The binder covers a patch where the target's first residue and the start of a strand lie beside two helix ends, their adjoining loops and the C-terminus. This surface mixes charged side chains and exposed backbone with a few hydrophobic groups. The target is the MTTase N-terminal domain of a probable threonylcarbamoyladenosine tRNA methylthiotransferase from Methanocaldococcus jannaschii, and the binder is a nanobody. All structures and binding changes here come from computer prediction, with nothing measured at the bench.

Target sequence: MRVYVEGYGCVLNTADTEIIKNSLKKHGFEVVNNLEEADIAIINTCVVRLETENRMIYRINELKNLGKEVVVAGCLPKALKNKVKGFLHIYPREAHKAGEILKNYVE

Starting nanobody: DVQLQESGGGLVQAGGSLRLSCAASGSTVKFKSRGWWRQAPGKEREFVARILSKSLPILADSVKGRFTISIDSAENTLALQMNRLKPEDTAVYYCFARSKGDYWGQGTQVTVSS

Co-folded model of the target and the binder:
Amino acid sequence: MRVYVEGYGCVLNTADTEIIKNSLKKHGFEVVNNLEEADIAIINTCVVRLETENRMIYRINELKNLGKEVVVAGCLPKALKNKVKGFLHIYPREAHKAGEILKNYVE
Amino acid sequence: DVQLQESGGGLVQAGGSLRLSCAASGSTVKFKSRGWWRQAPGKEREFVARILSKSLPILADSVKGRFTISIDSAENTLALQMNRLKPEDTAVYYCFARSKGDYWGQGTQVTVSS
């Protein structure tokens, strides 16, 4: 399966995004740079403000309507968790397990 | 060498139902993903529904609650059950499958009259 990984909201996501990508490759996923080719889209986010929250929700819905299985990664405020409840979540401490988690989810 | 063939399209009144089917032939390749896209006249092709290999369905917001996607593993066919059809559902519906490469069907016309 082909996976597109997108960092959203802050510069700290760059390091976690690379950890996620490396874990995905280790578990047989193909990381792609072209969203059109992807089956799965991972949004790695650091949501700490309301305006960033709204933009993330919009992006998640946009990706879903492009036919992508959307996975949320990174930190989320407790109130936001209900808005993304239907999506697999990879928490910040799990970034190195991203490939294992995703493999178990899609298999 | 894989061929996808859609069937079940046609003309239906608003509020009616149709069931589309997509059969794969020419190969025993296991697909990682299967789905449906549609294209209305003058519009870009848009996503309708897909299933990943673990039978997790994804539906576009415009059809959620009205359409159901399924796979008949015994016959290896993909189905799209379309209920409570609206005129805006009028389009050519394309079957899609992905393995190592991407495969598209030739499309089937669905026309929903008011």

Residues are numbered sequentially along each chain, without an antibody numbering scheme. Substitutions are always in the binder, and each mutant is built on and compared with the running best, initially the starting nanobody.

## Mutant 1: S53A/K54S

In CDR2, binder S53 hydrogen-bonds to the backbone of target V106, while binder K54 only grazes that residue. The pair gives a large predicted loss, and the complex can no longer be modelled reliably. Alanine has no hydroxyl to offer the target backbone, which is a plausible cause, although the two substitutions cannot be separated.

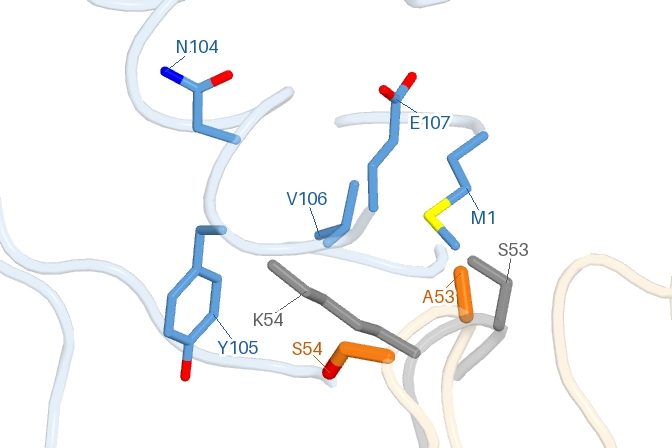
S53A/K54S laid onto the earlier design's pose near target M1 and N104 to E107, with old side chains gray, new ones orange and target residues blue. These views use one predicted model apiece and draw its polar contacts as dashes; the text goes by what most predictions agree on, which may be fewer bonds.

## Mutant 2: L52W/R98K

Binder L52 in CDR2 rests against target M1, D39 and E69. Binder R98 in CDR3 forms a salt bridge with target D39 and a hydrogen bond to the E37 backbone, close to the positive R2. The calculation strongly disfavors this mutant and finds no convincing placement for it. Tryptophan may be too bulky for the leucine's space, lysine may fail to reproduce the arginine's bonds, or both.

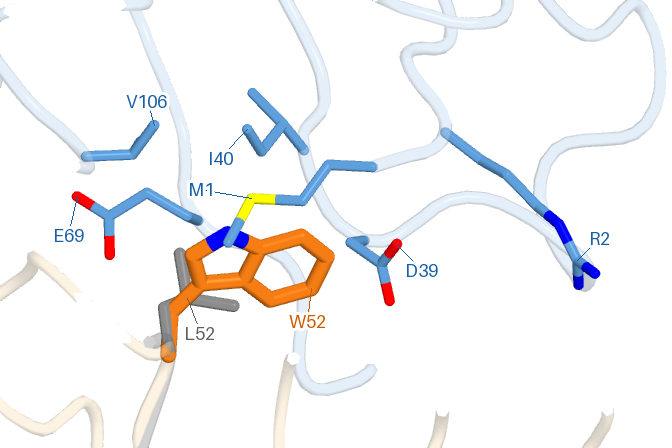
L52W laid onto the earlier design's pose, among target M1, R2, D39, I40, E69 and V106.

## Mutant 3: R98K/K100Q

Here the replacement of binder R98, which links target E37 and D39, comes with a change at CDR3 residue K100, whose backbone hydrogen-bonds to target R2. Predicted binding is greatly reduced, and the pose is uncertain. Glutamine could in principle make the same backbone bond, so suspicion falls on R98K, shared with the previous mutant.

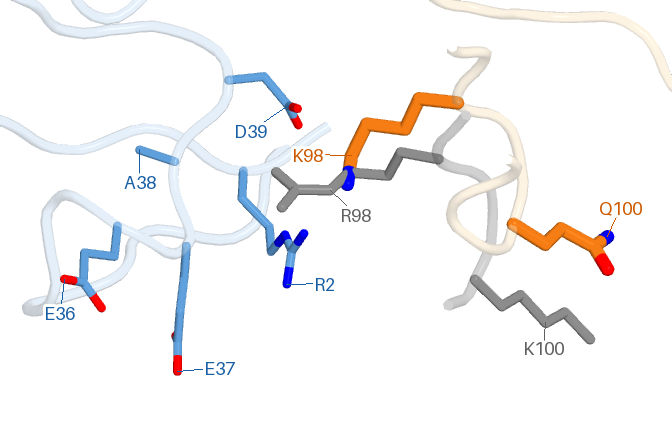
R98K/K100Q with target R2 and E36 to D39.

## Mutant 4: K54H/L56F

Both positions are in CDR2, where binder K54 brushes target V106 and binder L56 lies against target Y105. This mutant is expected to be a weaker binder. There is no dependable model of its contacts. A rigid phenyl ring might fit poorly beside the target's last helix, but the histidine could also contribute.

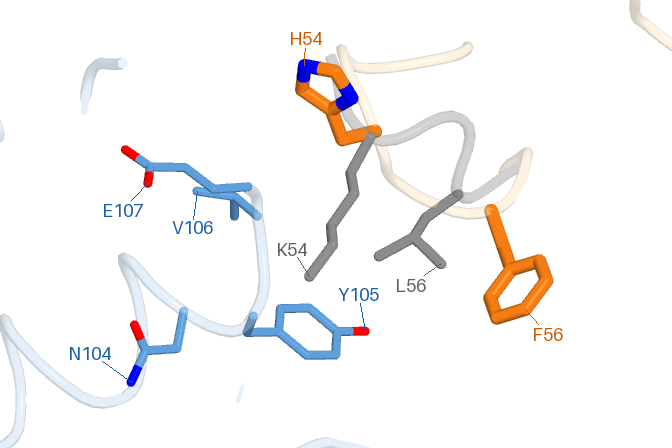
K54H/L56F beside target N104 to E107.

## Mutant 5: S33L/I58L

Binder S33 in CDR1 hardly reaches target D39, and binder I58 in CDR2 contacts target E69. The result is a predicted gain, so both substitutions enter the running best.

The new L33 presses against target D39, and L58 lies on target K64 and G67. Nearby, binder R50 trades its salt bridge with target D39 for one with E69 and is no longer close to the like-charged K68, although binder R98 now is. Binder K32 also picks up target M1. Fuller packing and the rearranged charge pairs probably help, but neither leucine can take the credit alone.

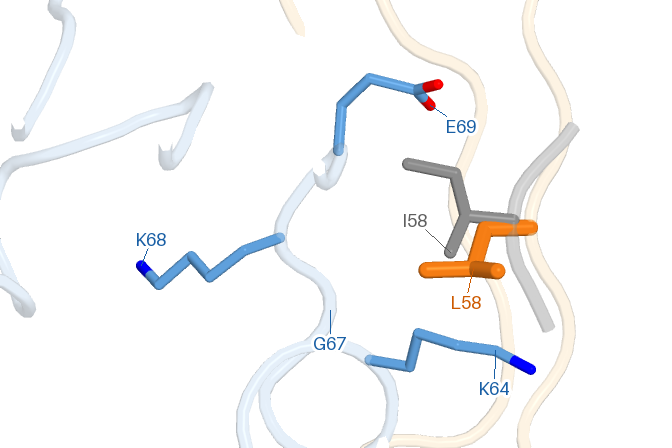
I58L with target K64, G67, K68 and E69.

## Mutant 6: S53D

This single substitution replaces the binder serine that hydrogen-bonds to the target V106 backbone. Predicted binding drops sharply. The aspartate only skims target M1 and V106, and the hydrogen bond is gone. New contacts from binder R98 and S99 to target R2 do not compensate. A charged aspartate cannot donate a hydrogen bond as serine can, which suggests that the site wants a small hydroxyl group.

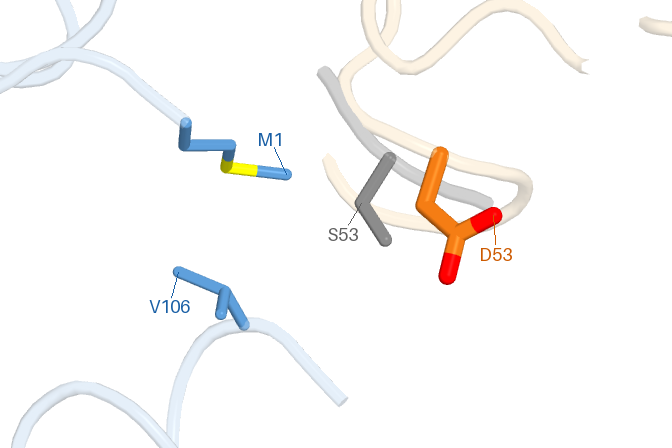
S53D next to target M1 and V106.

## Mutant 7: L33E/L56F

In the running best, binder L33 contacts target D39, and binder L56 contacts target Y105 and V106. Changing both is heavily disfavored by the calculation, and no trustworthy pose emerges. Glutamate would put a negative charge beside target D39, where repulsion is likely. L56F has now appeared in two losing mutants, though always with a partner.

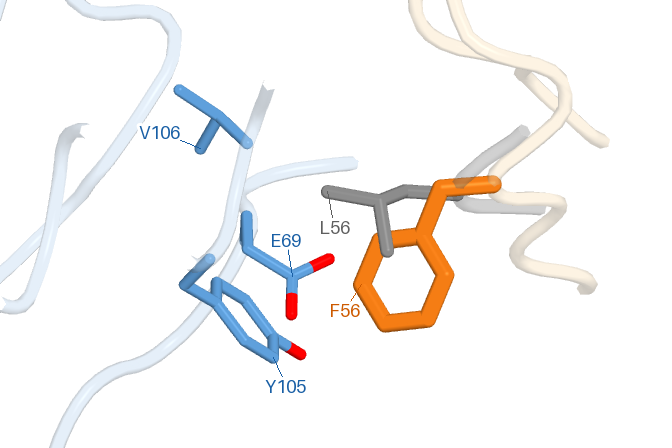
L56F laid onto the earlier design's pose, near target E69, Y105 and V106.

## Mutant 8: L56V/L58F

These substitutions replace two CDR2 leucines: L56, against target Y105 and V106, and L58, against target K64 and G67. A large predicted loss follows, with the binder's position left unresolved. Valine shortens one side chain while phenylalanine enlarges the other, and either could spoil a close fit despite keeping the surface hydrophobic.

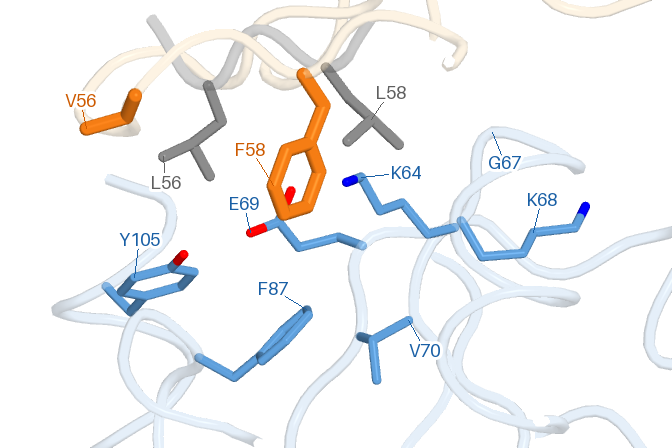
L56V/L58F with target K64, G67 to V70, F87 and Y105.

## Mutant 9: R98K

Binder R98 now hydrogen-bonds to the backbones of target E37 and A38 and pairs with D39, with the target's R2 and K68 nearby. With lysine as the only change, the nanobody is expected to be a much weaker binder, and it cannot be placed with any certainty.

Positive charge alone is evidently insufficient. Arginine's flat guanidinium group can donate hydrogen bonds to several partners across a span that lysine's single amine probably cannot cover. This substitution could by itself account for mutants 2 and 3.

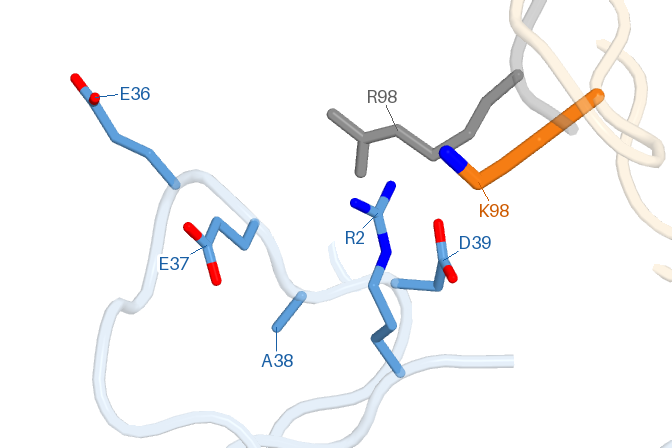
R98K beside target R2 and E36 to D39.

## Mutant 10: S55R

Binder S55 in CDR2 makes no consistent contact with the target. Predicted binding is improved with arginine, and S55R is carried forward. The longer side chain reaches target E107, lying against it and hydrogen-bonding to its backbone. The gain likely comes from adding a contact at the rim without giving one up, and a positive group suits this acidic end of the chain.

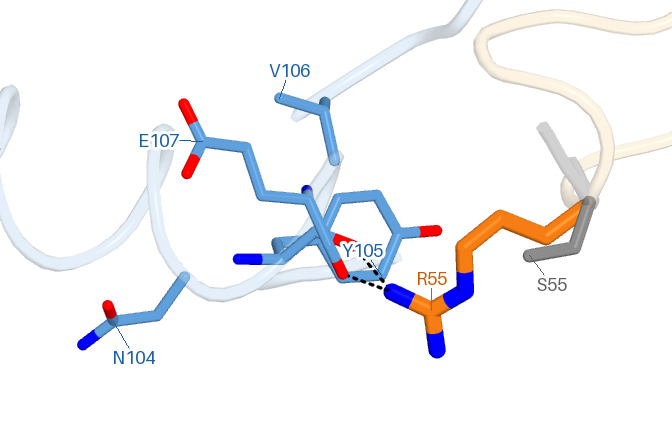
S55R near target N104 to E107.

## Mutant 11: S53R/K100D

Binder S53 holds the target V106 backbone, and the backbone of binder K100 bonds to target R2. The calculation disfavors the pair by a wide margin. The new R53 contacts target M1 and forms a salt bridge with E107, but loses the bond to V106, while D100 only just reaches target R2. The new salt bridge does not rescue the mutant, consistent with the serine's bond being hard to replace.

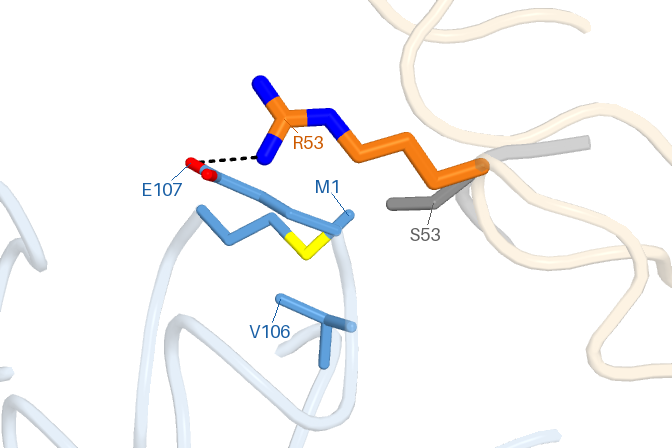
S53R with target M1, V106 and E107.

## Mutant 12: K32Y/P57I

Binder K32 in CDR1 leans on target M1, while binder P57 in CDR2 has no lasting target contact. This mutant is expected to be a stronger binder and becomes the running best.

Y32 keeps the contact with target M1 and adds both packing and a hydrogen bond to D39. In CDR3, binder R98 now rests on target R2, and binder D102 forms a salt bridge with it. Tyrosine looks well suited, offering a ring to the methionine and a hydroxyl to the aspartate. I57 stays off the target, but removing a proline could affect the loop, so the credit remains shared.

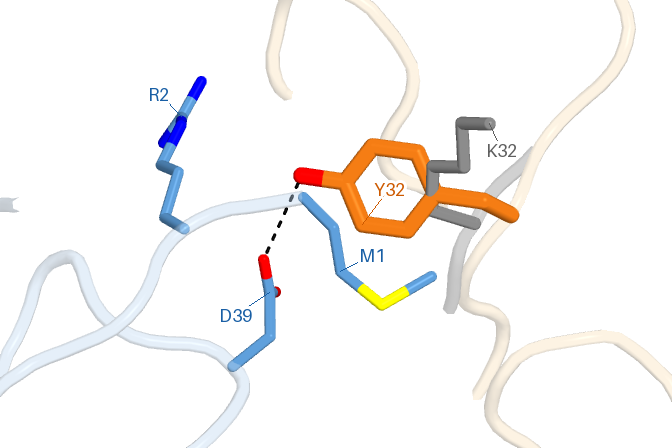
K32Y with target M1, R2 and D39.

## Mutant 13: L56A/S99T

Binder L56 is now nestled against target E69, Y105 and V106, whereas binder S99 in CDR3 only brushes target R2. The outcome is a predicted loss. A56 retains just a faint contact with target E69, and binder R55 loses a hydrogen bond it had been making to the target Y105 backbone. T99 remains as peripheral as the serine was, so the missing leucine packing is the likelier explanation.

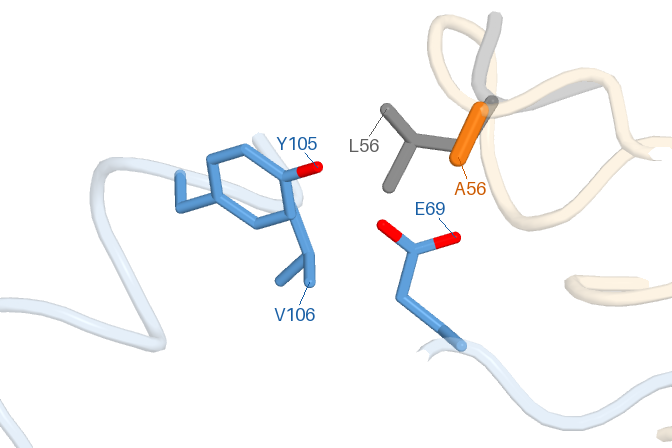
L56A near target E69, Y105 and V106.

## Mutant 14: L56V

This time binder L56, with its contacts to target E69, Y105 and V106, is changed alone. Predicted binding is reduced. Valine still touches target E69 and Y105 but misses V106. Farther away, binder framework residue D61 lets go of target N65 and forms a salt bridge with target K64. Leucine's length and shape appear to matter, since a shorter side chain may let the whole binder settle differently.

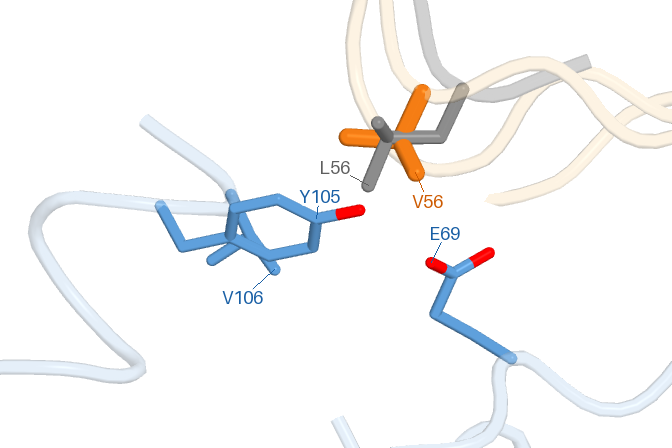
L56V with target E69, Y105 and V106.

## Mutant 15: L58Y/K100W

Binder L58 sits on target K64 and G67, and binder K100 has its backbone bond to target R2. Putting aromatic residues at both positions brings a large predicted loss. W100 preserves the backbone bond, but Y58 loses target G67, and binder D61 loses its hydrogen bonds and packing with target N65. A ring at position 58 may pry this edge of the interface apart, which would also fit mutant 8, though neither mutant isolates it.

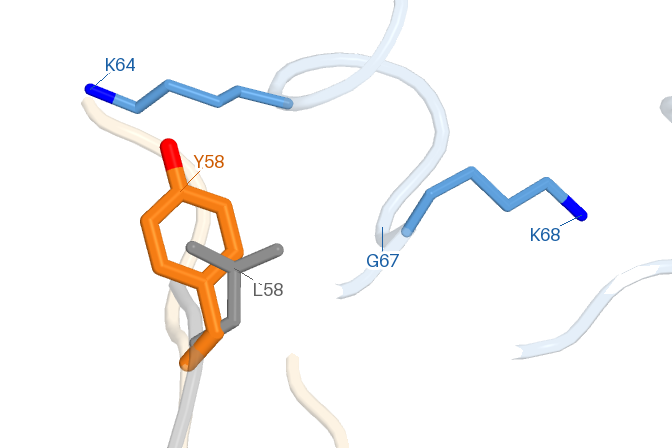
L58Y beside target K64, G67 and K68.

## Mutant 16: K100D

On its own, this substitution reverses the charge of the binder residue whose backbone bonds to target R2. Predicted binding is essentially unchanged, and the running best keeps its lysine. Aspartate makes the same backbone bond, so the side chain seems to matter little. That points toward S53R as the main problem in mutant 11, although the background has changed since then.

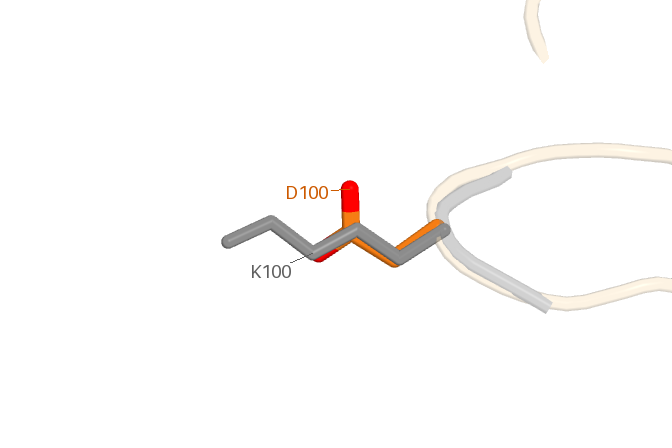
K100D, with no target residue close enough to be drawn.

## Mutant 17: L33I/S99T

Binder L33 lies against target D39, and binder S99 is at the fringe of target R2. The calculation disfavors this mutant. I33 still contacts target D39, T99 still grazes R2, and binder R50 even gains a hydrogen bond to the target K68 backbone. The contacts do not explain the loss. Both new residues branch at the beta carbon, which might affect local backbone shape.

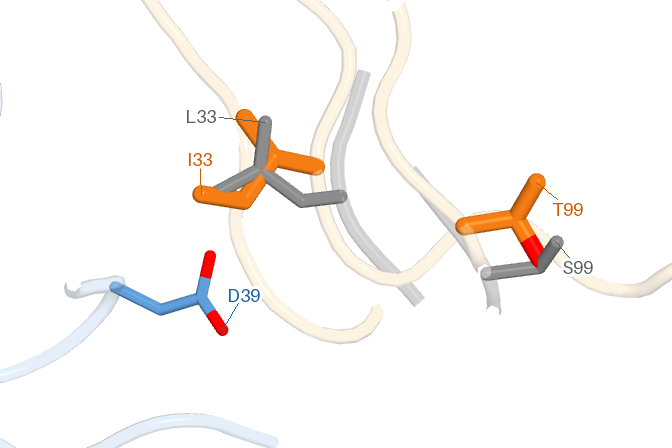
L33I/S99T with target D39.

## What this target wants

The best design overall is mutant 12, which carries K32Y/S33L/S55R/P57I/I58L. It has a confidently modelled interface and is expected to be a much stronger binder than the starting nanobody.

Final sequence: DVQLQESGGGLVQAGGSLRLSCAASGSTVKFYLRGWWRQAPGKEREFVARILSKRLILLADSVKGRFTISIDSAENTLALQMNRLKPEDTAVYYCFARSKGDYWGQGTQVTVSS

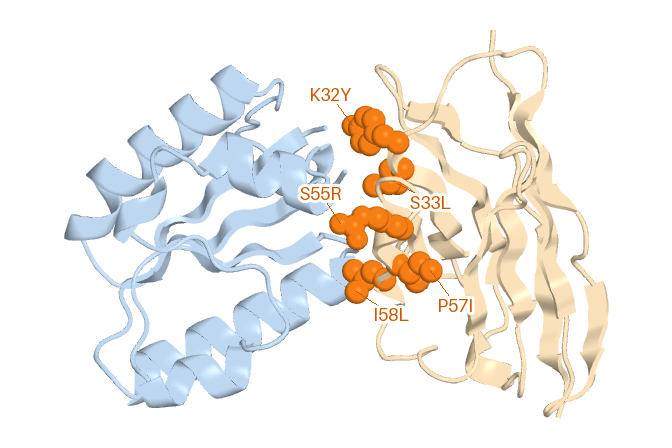
The final complex, with the target pale blue, the binder pale orange and the side chains that differ from the start shown as orange spheres.

The predictions favor precise hydrogen bonding to the target's exposed backbone. The clearest cases are binder R98, which ties target E37 to D39, and binder S53, which holds target V106. At the rim, an arginine at binder position 55 adds bonds to the backbones of target Y105 and E107.

For packing, they favor leucine at binder position 56, against target E69, Y105 and V106. The best design also has leucines at 33, 52 and 58, and a tyrosine at 32 spanning target M1 and D39, though these were only varied in pairs. Binder F47 and D61 cover the helix end around target N65, R50 pairs with target E69, and D102 pairs with target R2, but none of these four was tested by substitution. Position 100 works through its backbone and accepts either charge.

The calculations argue against lysine at binder position 98, giving up the serine at 53, and shortening the leucine at 56. With less certainty, they also argue against aromatic rings at 52, 56 or 58 and an acid at 33 facing target D39.